Scientist: A lone tryptophan sits on a strand of the toxin ParE1/3/4, beside the helices that form the rest of the site. How does our nanobody meet that surface?

Target: MVQIKWAKRALHDLHEIYEFIATDSPRYAQIQVERIQESVLNLAKFPSLGRQVPEFPHLPYREVLVGNYRVLYRVEEKAGRILVMSVVHGRRLLKEPPNYG

Starting nanobody, numbered sequentially: EVQLVESGGGLVQAGGFLRLSCELRGSTLDFVTVAWFRQAPGKEREFVAGMIFYSTYSEFVKGRFTISRDNAKSTVYLQMSSLKPEDTAIYFCARSSEFIPFRDPEDYEYWGRGTQVTVSS

The predicted pose of the binder on its target:
Amino acid sequence: MVQIKWAKRALHDLHEIYEFIATDSPRYAQIQVERIQESVLNLAKFPSLGRQVPEFPHLPYREVLVGNYRVLYRVEEKAGRILVMSVVHGRRLLKEPPNYG
Amino acid sequence: EVQLVESGGGLVQAGGFLRLSCELRGSTLDFVTVAWFRQAPGKEREFVAGMIFYSTYSEFVKGRFTISRDNAKSTVYLQMSSLKPEDTAIYFCARSSEFIPFRDPEDYEYWGRGTQVTVSS
């Protein structure tokens, strides 16, 4: 089972998503964040589950869709881990590749 | 060095209230997972409540306990109400640098020494 690492950018994205939804419903906000976390935990078993990121098809980035969100990650085979790089709304077109610090 | 210091434990009657504090020294609260665990005599440590930017609770304490934080003091609190004798345990705070599902003690890197909570009938 591969290790999961969340980049600080990805945690910041989750926090912004939570706060946006929690204005109306803190319970629903928590449910959505937990769905995203569960989807990422499933990647520890199936690292290739996500598709290639369409905006950057030559880069080793993958994504899974969770509700209205794109969870962008890469498989770091030498480190034996998945790095979750960002979480963005599904309609957002990425202009630059995610940067993990 | 990261150090966690619990306080606020003690003896209280059933139905009573306590507020536990966990001060994180050598760390901020930014994007770290902090959780409270408890251990009753002869039992395994069990998850009580956890927080990163939202809170989650075990079913045993949901609705009775509230986790909160003060970023300026780098302190996490556990407000306990409607206490029952079965809440009697040593309460530990724990911290991880990773976003984890809260519940597994093995995911936590730093632990406090614990504070005793005793709830009498």

Colleague: Binder F99 in CDR3 rests against that tryptophan, target W6, while F31 in CDR1 and F53 and Y54 in CDR2 lie along the helices. All structures and binding effects here are computed, not measured.

Scientist: With the starting design as the reference, what does F31Q+F53Y do?

Colleague: Computed binding goes down. F31 covers target L11, H12 and H15, and F53 covers L14, H15, Y18 and V33. Both mutations add polarity to largely nonpolar contacts, but the mutant has no reliable pose, and their effects cannot be separated.

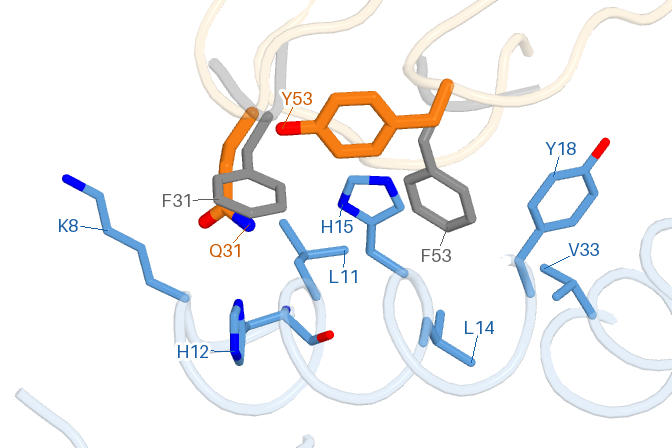
F31Q+F53Y overlaid on the earlier pose near target L11, H15 and Y18, with old side chains gray, new ones orange and target residues blue. Each close-up shows one of several predicted models, with close polar atoms joined by dashes; the text follows the consensus of the predictions, so the two can differ.

Scientist: And Y54F+F99L?

Colleague: The pair is predicted to be strongly deleterious. Y54 lies against target Y18, Q30, V33 and E34, and F99 against W6, L11, L14 and Q37. The mutant gives up a hydroxyl and an aromatic ring, and its placement is too uncertain to say which matters.

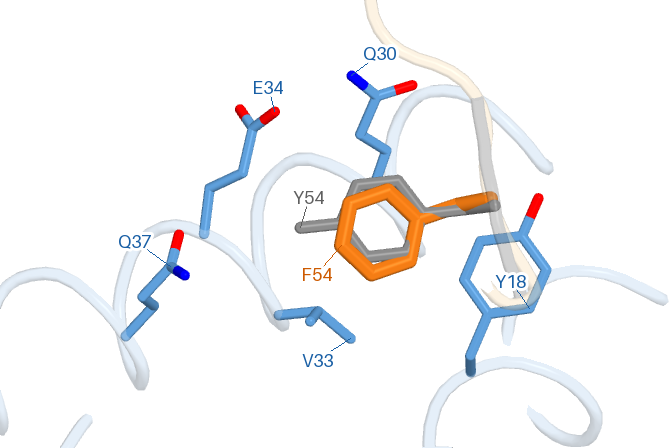
Y54F overlaid on the earlier pose, beside target Y18, Q30 and E34.

Scientist: What about I100D, in CDR3?

Colleague: It is computed to be unfavorable, with no dependable pose. I100 hydrogen-bonds to target Q37 through its backbone, which aspartate also has, so that contact alone does not explain it.

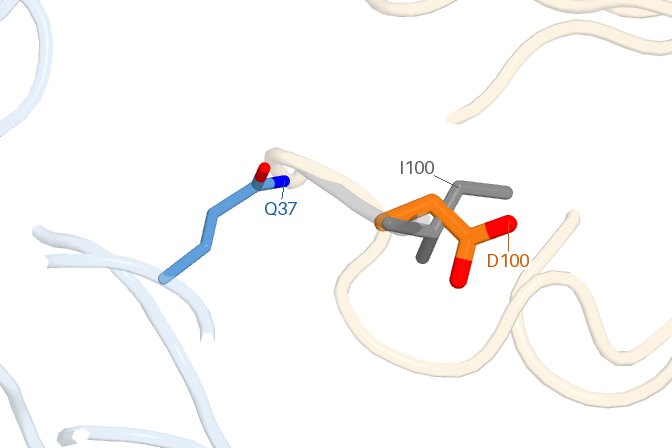
I100D beside target Q37.

Scientist: How does T56K fare in CDR2?

Colleague: Computed binding goes up sharply. Threonine only grazes target Q30, whereas the long, positive lysine forms a salt bridge with E34. Binder Y54 also gains a hydrogen bond to E34, E98 one to the W6 backbone, and the F99 backbone one to Q37, although F99 leaves L11. This mutant becomes the reference.

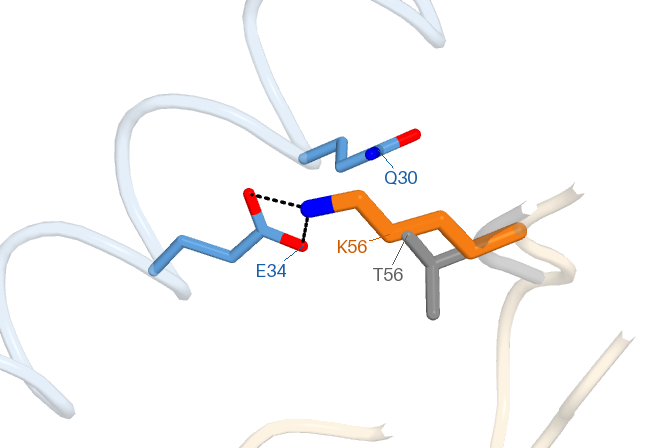
T56K with target Q30 and E34.

Scientist: From there, Y54F+F99V?

Colleague: That is computed to be highly unfavorable, and no clear pose emerges. Phenylalanine cannot make Y54's hydrogen bond to target E34, and valine is probably too short to span W6, L14, V33 and Q37 as F99 does. Either could be responsible.

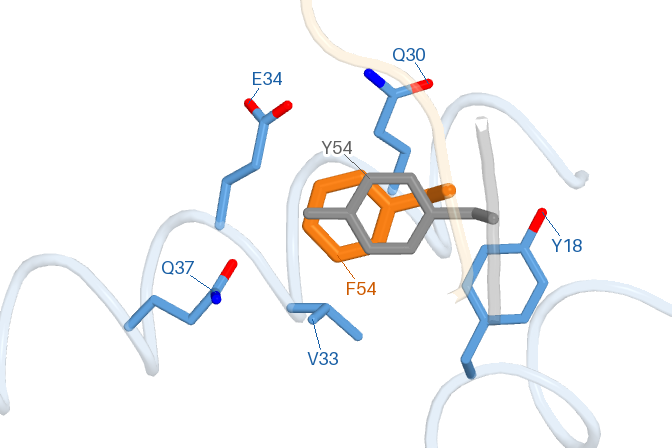
Y54F near target Y18, V33 and E34.

Scientist: Suppose we make K56Q.

Colleague: The prediction is deleterious. Glutamine still reaches target E34, but a neutral hydrogen bond replaces the salt bridge. That suggests the charge matters as well as the reach, so lysine stays.

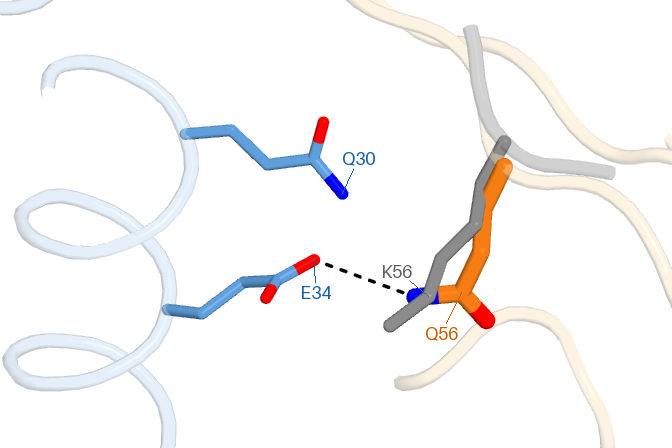
K56Q with target Q30 and E34.

Scientist: And F31Q by itself?

Colleague: Computed binding falls. Phenylalanine sits on target L11 and H12, while glutamine touches K8 and L11 and hydrogen-bonds to the K8 backbone. Binder F99 regains L11, but E98 loses its packing on K5 and its bond to W6. The new polar contact apparently does not repay the loss of a nonpolar side chain.

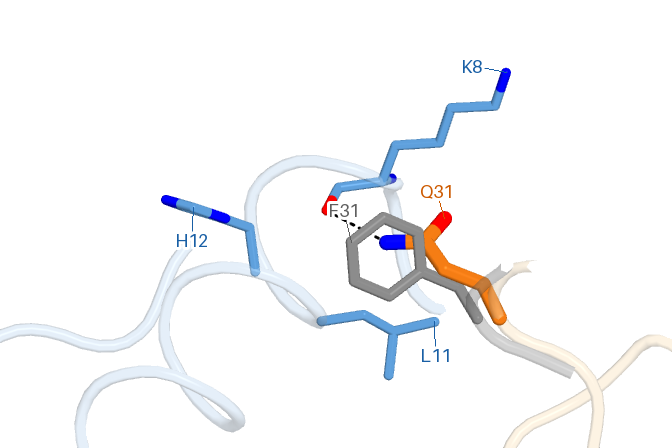
F31Q among target K8, L11 and H12.

Scientist: What happens with E98Q, in CDR3?

Colleague: It is predicted to be beneficial, and becomes the reference. The salt bridge to target K5 disappears, but glutamine keeps the packing on K5 and the hydrogen bond to the W6 backbone, and adds packing on W6. A neutral amide may be easier to shield from water against this strand than a carboxylate.

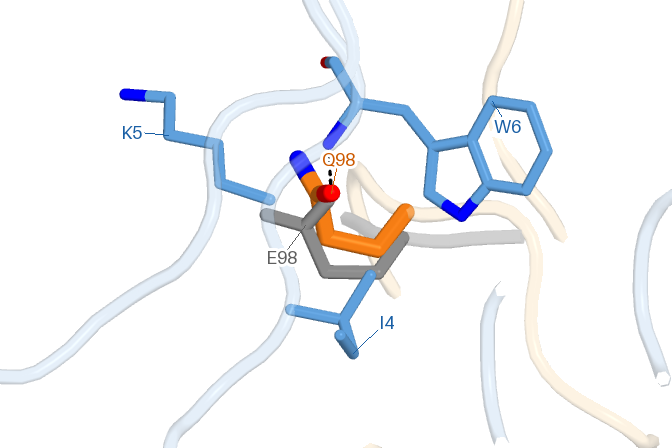
E98Q alongside target I4, K5 and W6.

Scientist: What does F53T do?

Colleague: Computed binding drops steeply, and the nanobody no longer has a trustworthy pose. The F53 ring bridges target L14, H15, Y18 and V33. A small, polar threonine presumably leaves much of that hydrophobic surface uncovered.

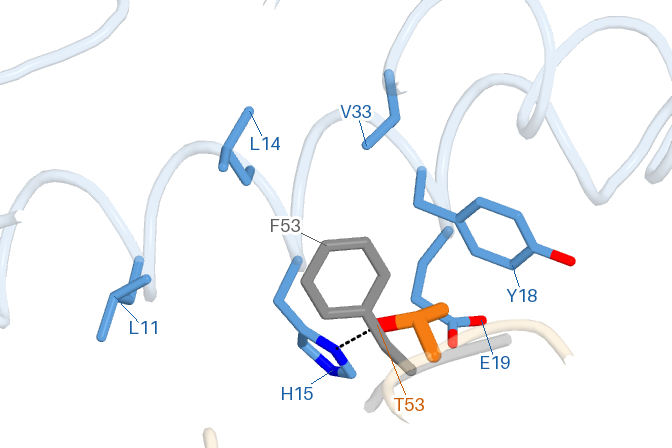
F53T facing target L14, H15, Y18 and V33.

Scientist: And Q98Y+P101Q?

Colleague: Together they are predicted to be very deleterious. Tyrosine loses Q98's contacts with target K5 and W6 and merely brushes I4. P101 rests on Q37 and L41, whereas glutamine only skims Q37 and E38. A hydrogen bond from the binder's F99 backbone to W6 also goes. CDR3 seems to loosen, though neither mutation can be singled out.

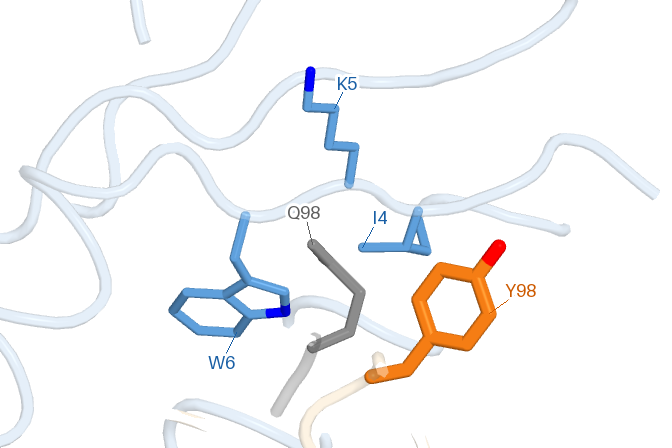
Q98Y alongside target I4, K5 and W6.

Scientist: How about Q98W alone?

Colleague: It is computed to be strongly unfavorable. Tryptophan still lies on target K5 and W6, but the hydrogen bond to the W6 backbone is gone. The position appears to suit a slim polar side chain more than a bulky ring.

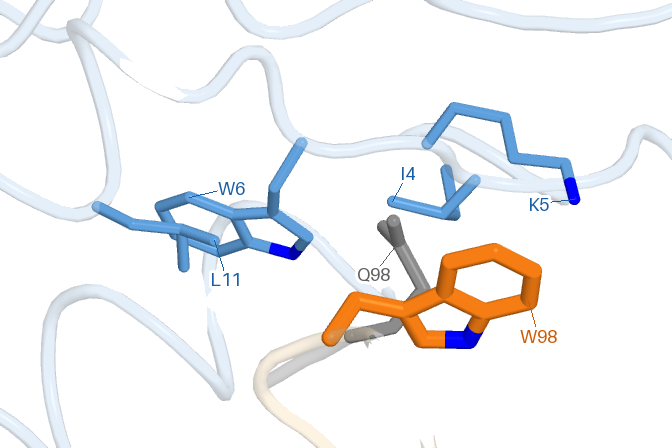
Q98W near target K5, W6 and L11.

Scientist: What comes of F31L+S97D?

Colleague: Computed binding rises, and both mutations enter the reference. Leucine keeps phenylalanine's contacts with target L11 and H12 and adds H15. Position 97, in CDR3, just grazes L11 as either serine or aspartate. Leucine may fit the helix more closely, but the gain belongs to the pair.

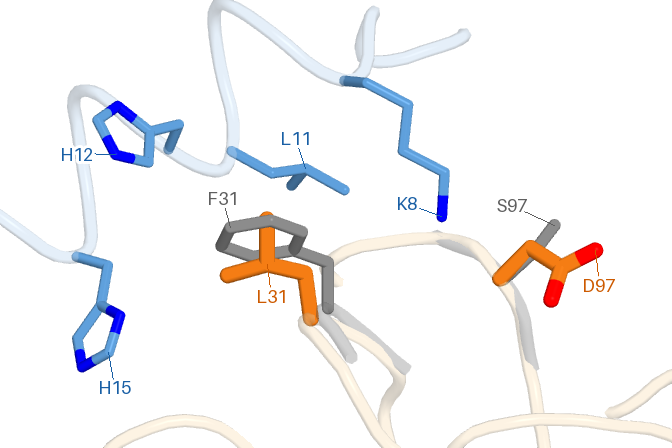
F31L+S97D near target L11, H12 and H15.

Scientist: And T33I+P105L, in CDR1 and CDR3?

Colleague: This mutant is computed to be favorable and becomes the reference. Neither position touches the target consistently, before or after, so contacts do not explain it. An effect on the nanobody's own loops is conceivable.

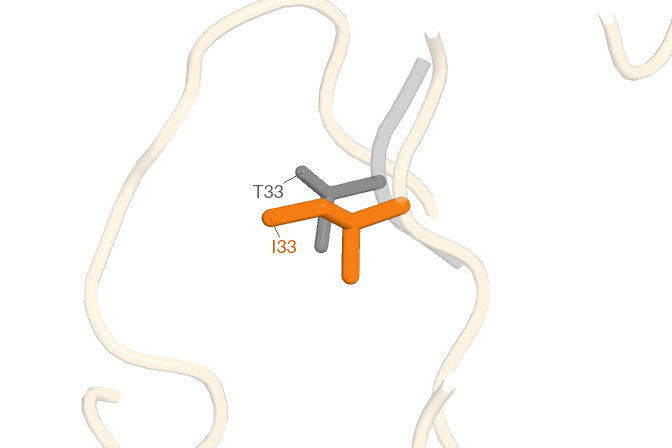
T33I, with no target residue close enough to draw.

Scientist: Does L31I change anything?

Colleague: It is predicted to be neutral. Isoleucine covers the same target L11, H12 and H15, so this patch seems to accept either branched hydrophobic shape. The reference keeps leucine.

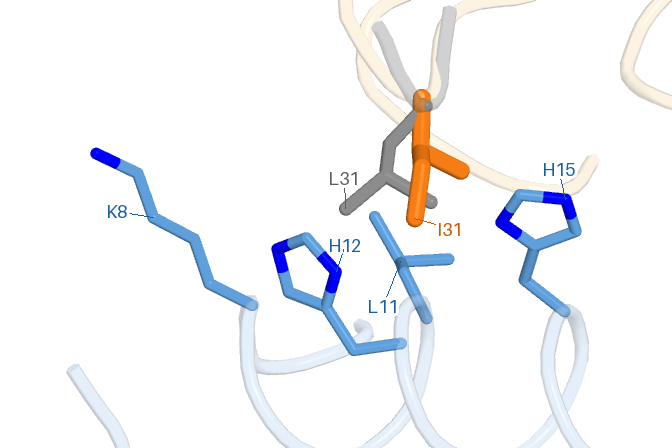
L31I against target L11, H12 and H15.

Scientist: What about P101G?

Colleague: Computed binding goes down a long way. Proline nestles against target Q37 and L41, while glycine loses L41 and hardly reaches Q37. Binder Y54 also comes off V33, and Q98 loses its packing on W6. Proline probably supplies both a nonpolar surface and a stiff loop.

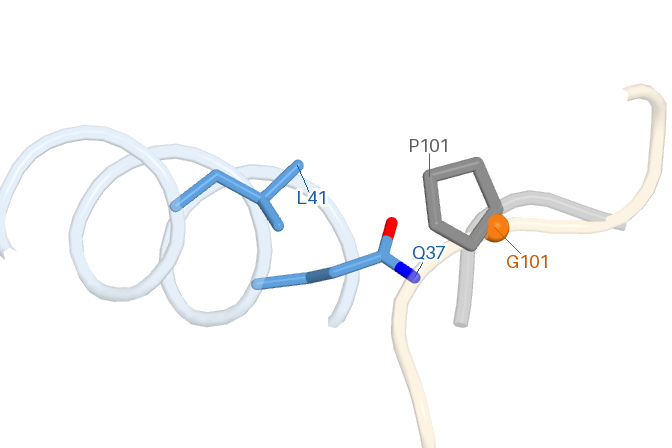
P101G beside target Q37 and L41.

Scientist: And Y54S+Q98E?

Colleague: The combination is predicted to be severely deleterious, with no settled pose. Serine lacks the ring that covers target Y18, Q30 and V33, and is probably too short to bond to E34. Glutamate reverses the earlier predicted gain beside K5 and W6. That gain was smaller than this loss, so Y54S likely contributes, though it is never tested alone.

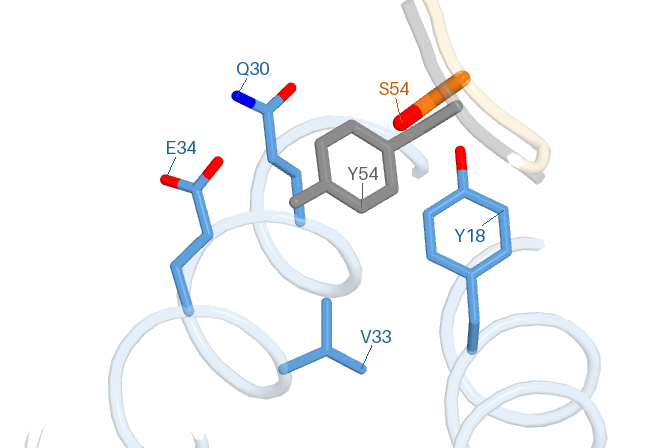
Y54S overlaid on the earlier pose, near target Y18, Q30, V33 and E34.

Scientist: Which design is best overall?

Colleague: The one carrying F31L+T33I+T56K+S97D+E98Q+P105L. It is predicted to bind far better than the start, with a confidently modelled interface.

Final nanobody: EVQLVESGGGLVQAGGFLRLSCELRGSTLDLVIVAWFRQAPGKEREFVAGMIFYSKYSEFVKGRFTISRDNAKSTVYLQMSSLKPEDTAIYFCARSDQFIPFRDLEDYEYWGRGTQVTVSS

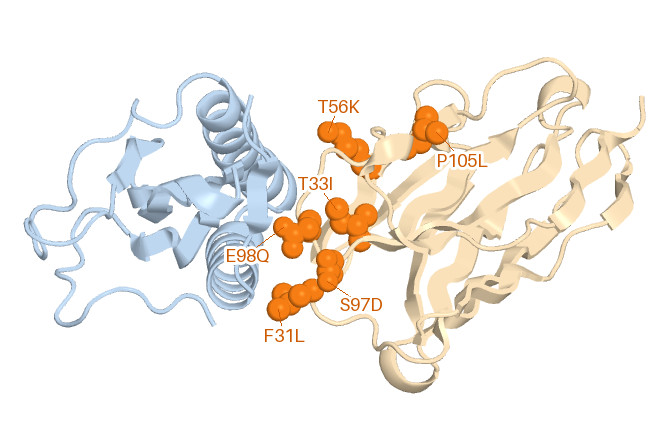
The final complex, target pale blue and binder pale orange, with side chains that differ from the start as orange spheres.

Scientist: So what does this target want from a binder?

Colleague: The predictions favor nonpolar cover on the helices: leucine or isoleucine at binder position 31 over target L11, H12 and H15, F53 over L14, H15, Y18 and V33, and P101 against Q37 and L41. They favor a positive lysine at 56 for target E34, and a neutral glutamine at 98 bonding to the W6 backbone. Binder Y54 and F99 look worth keeping as aromatics, though each is only changed in pairs, and both F99 and I100 hold target Q37 through their backbones. The predictions disfavor glutamine at 31 or 56, a small polar residue at 53, bulky rings at 98, aspartate at 100 and glycine at 101.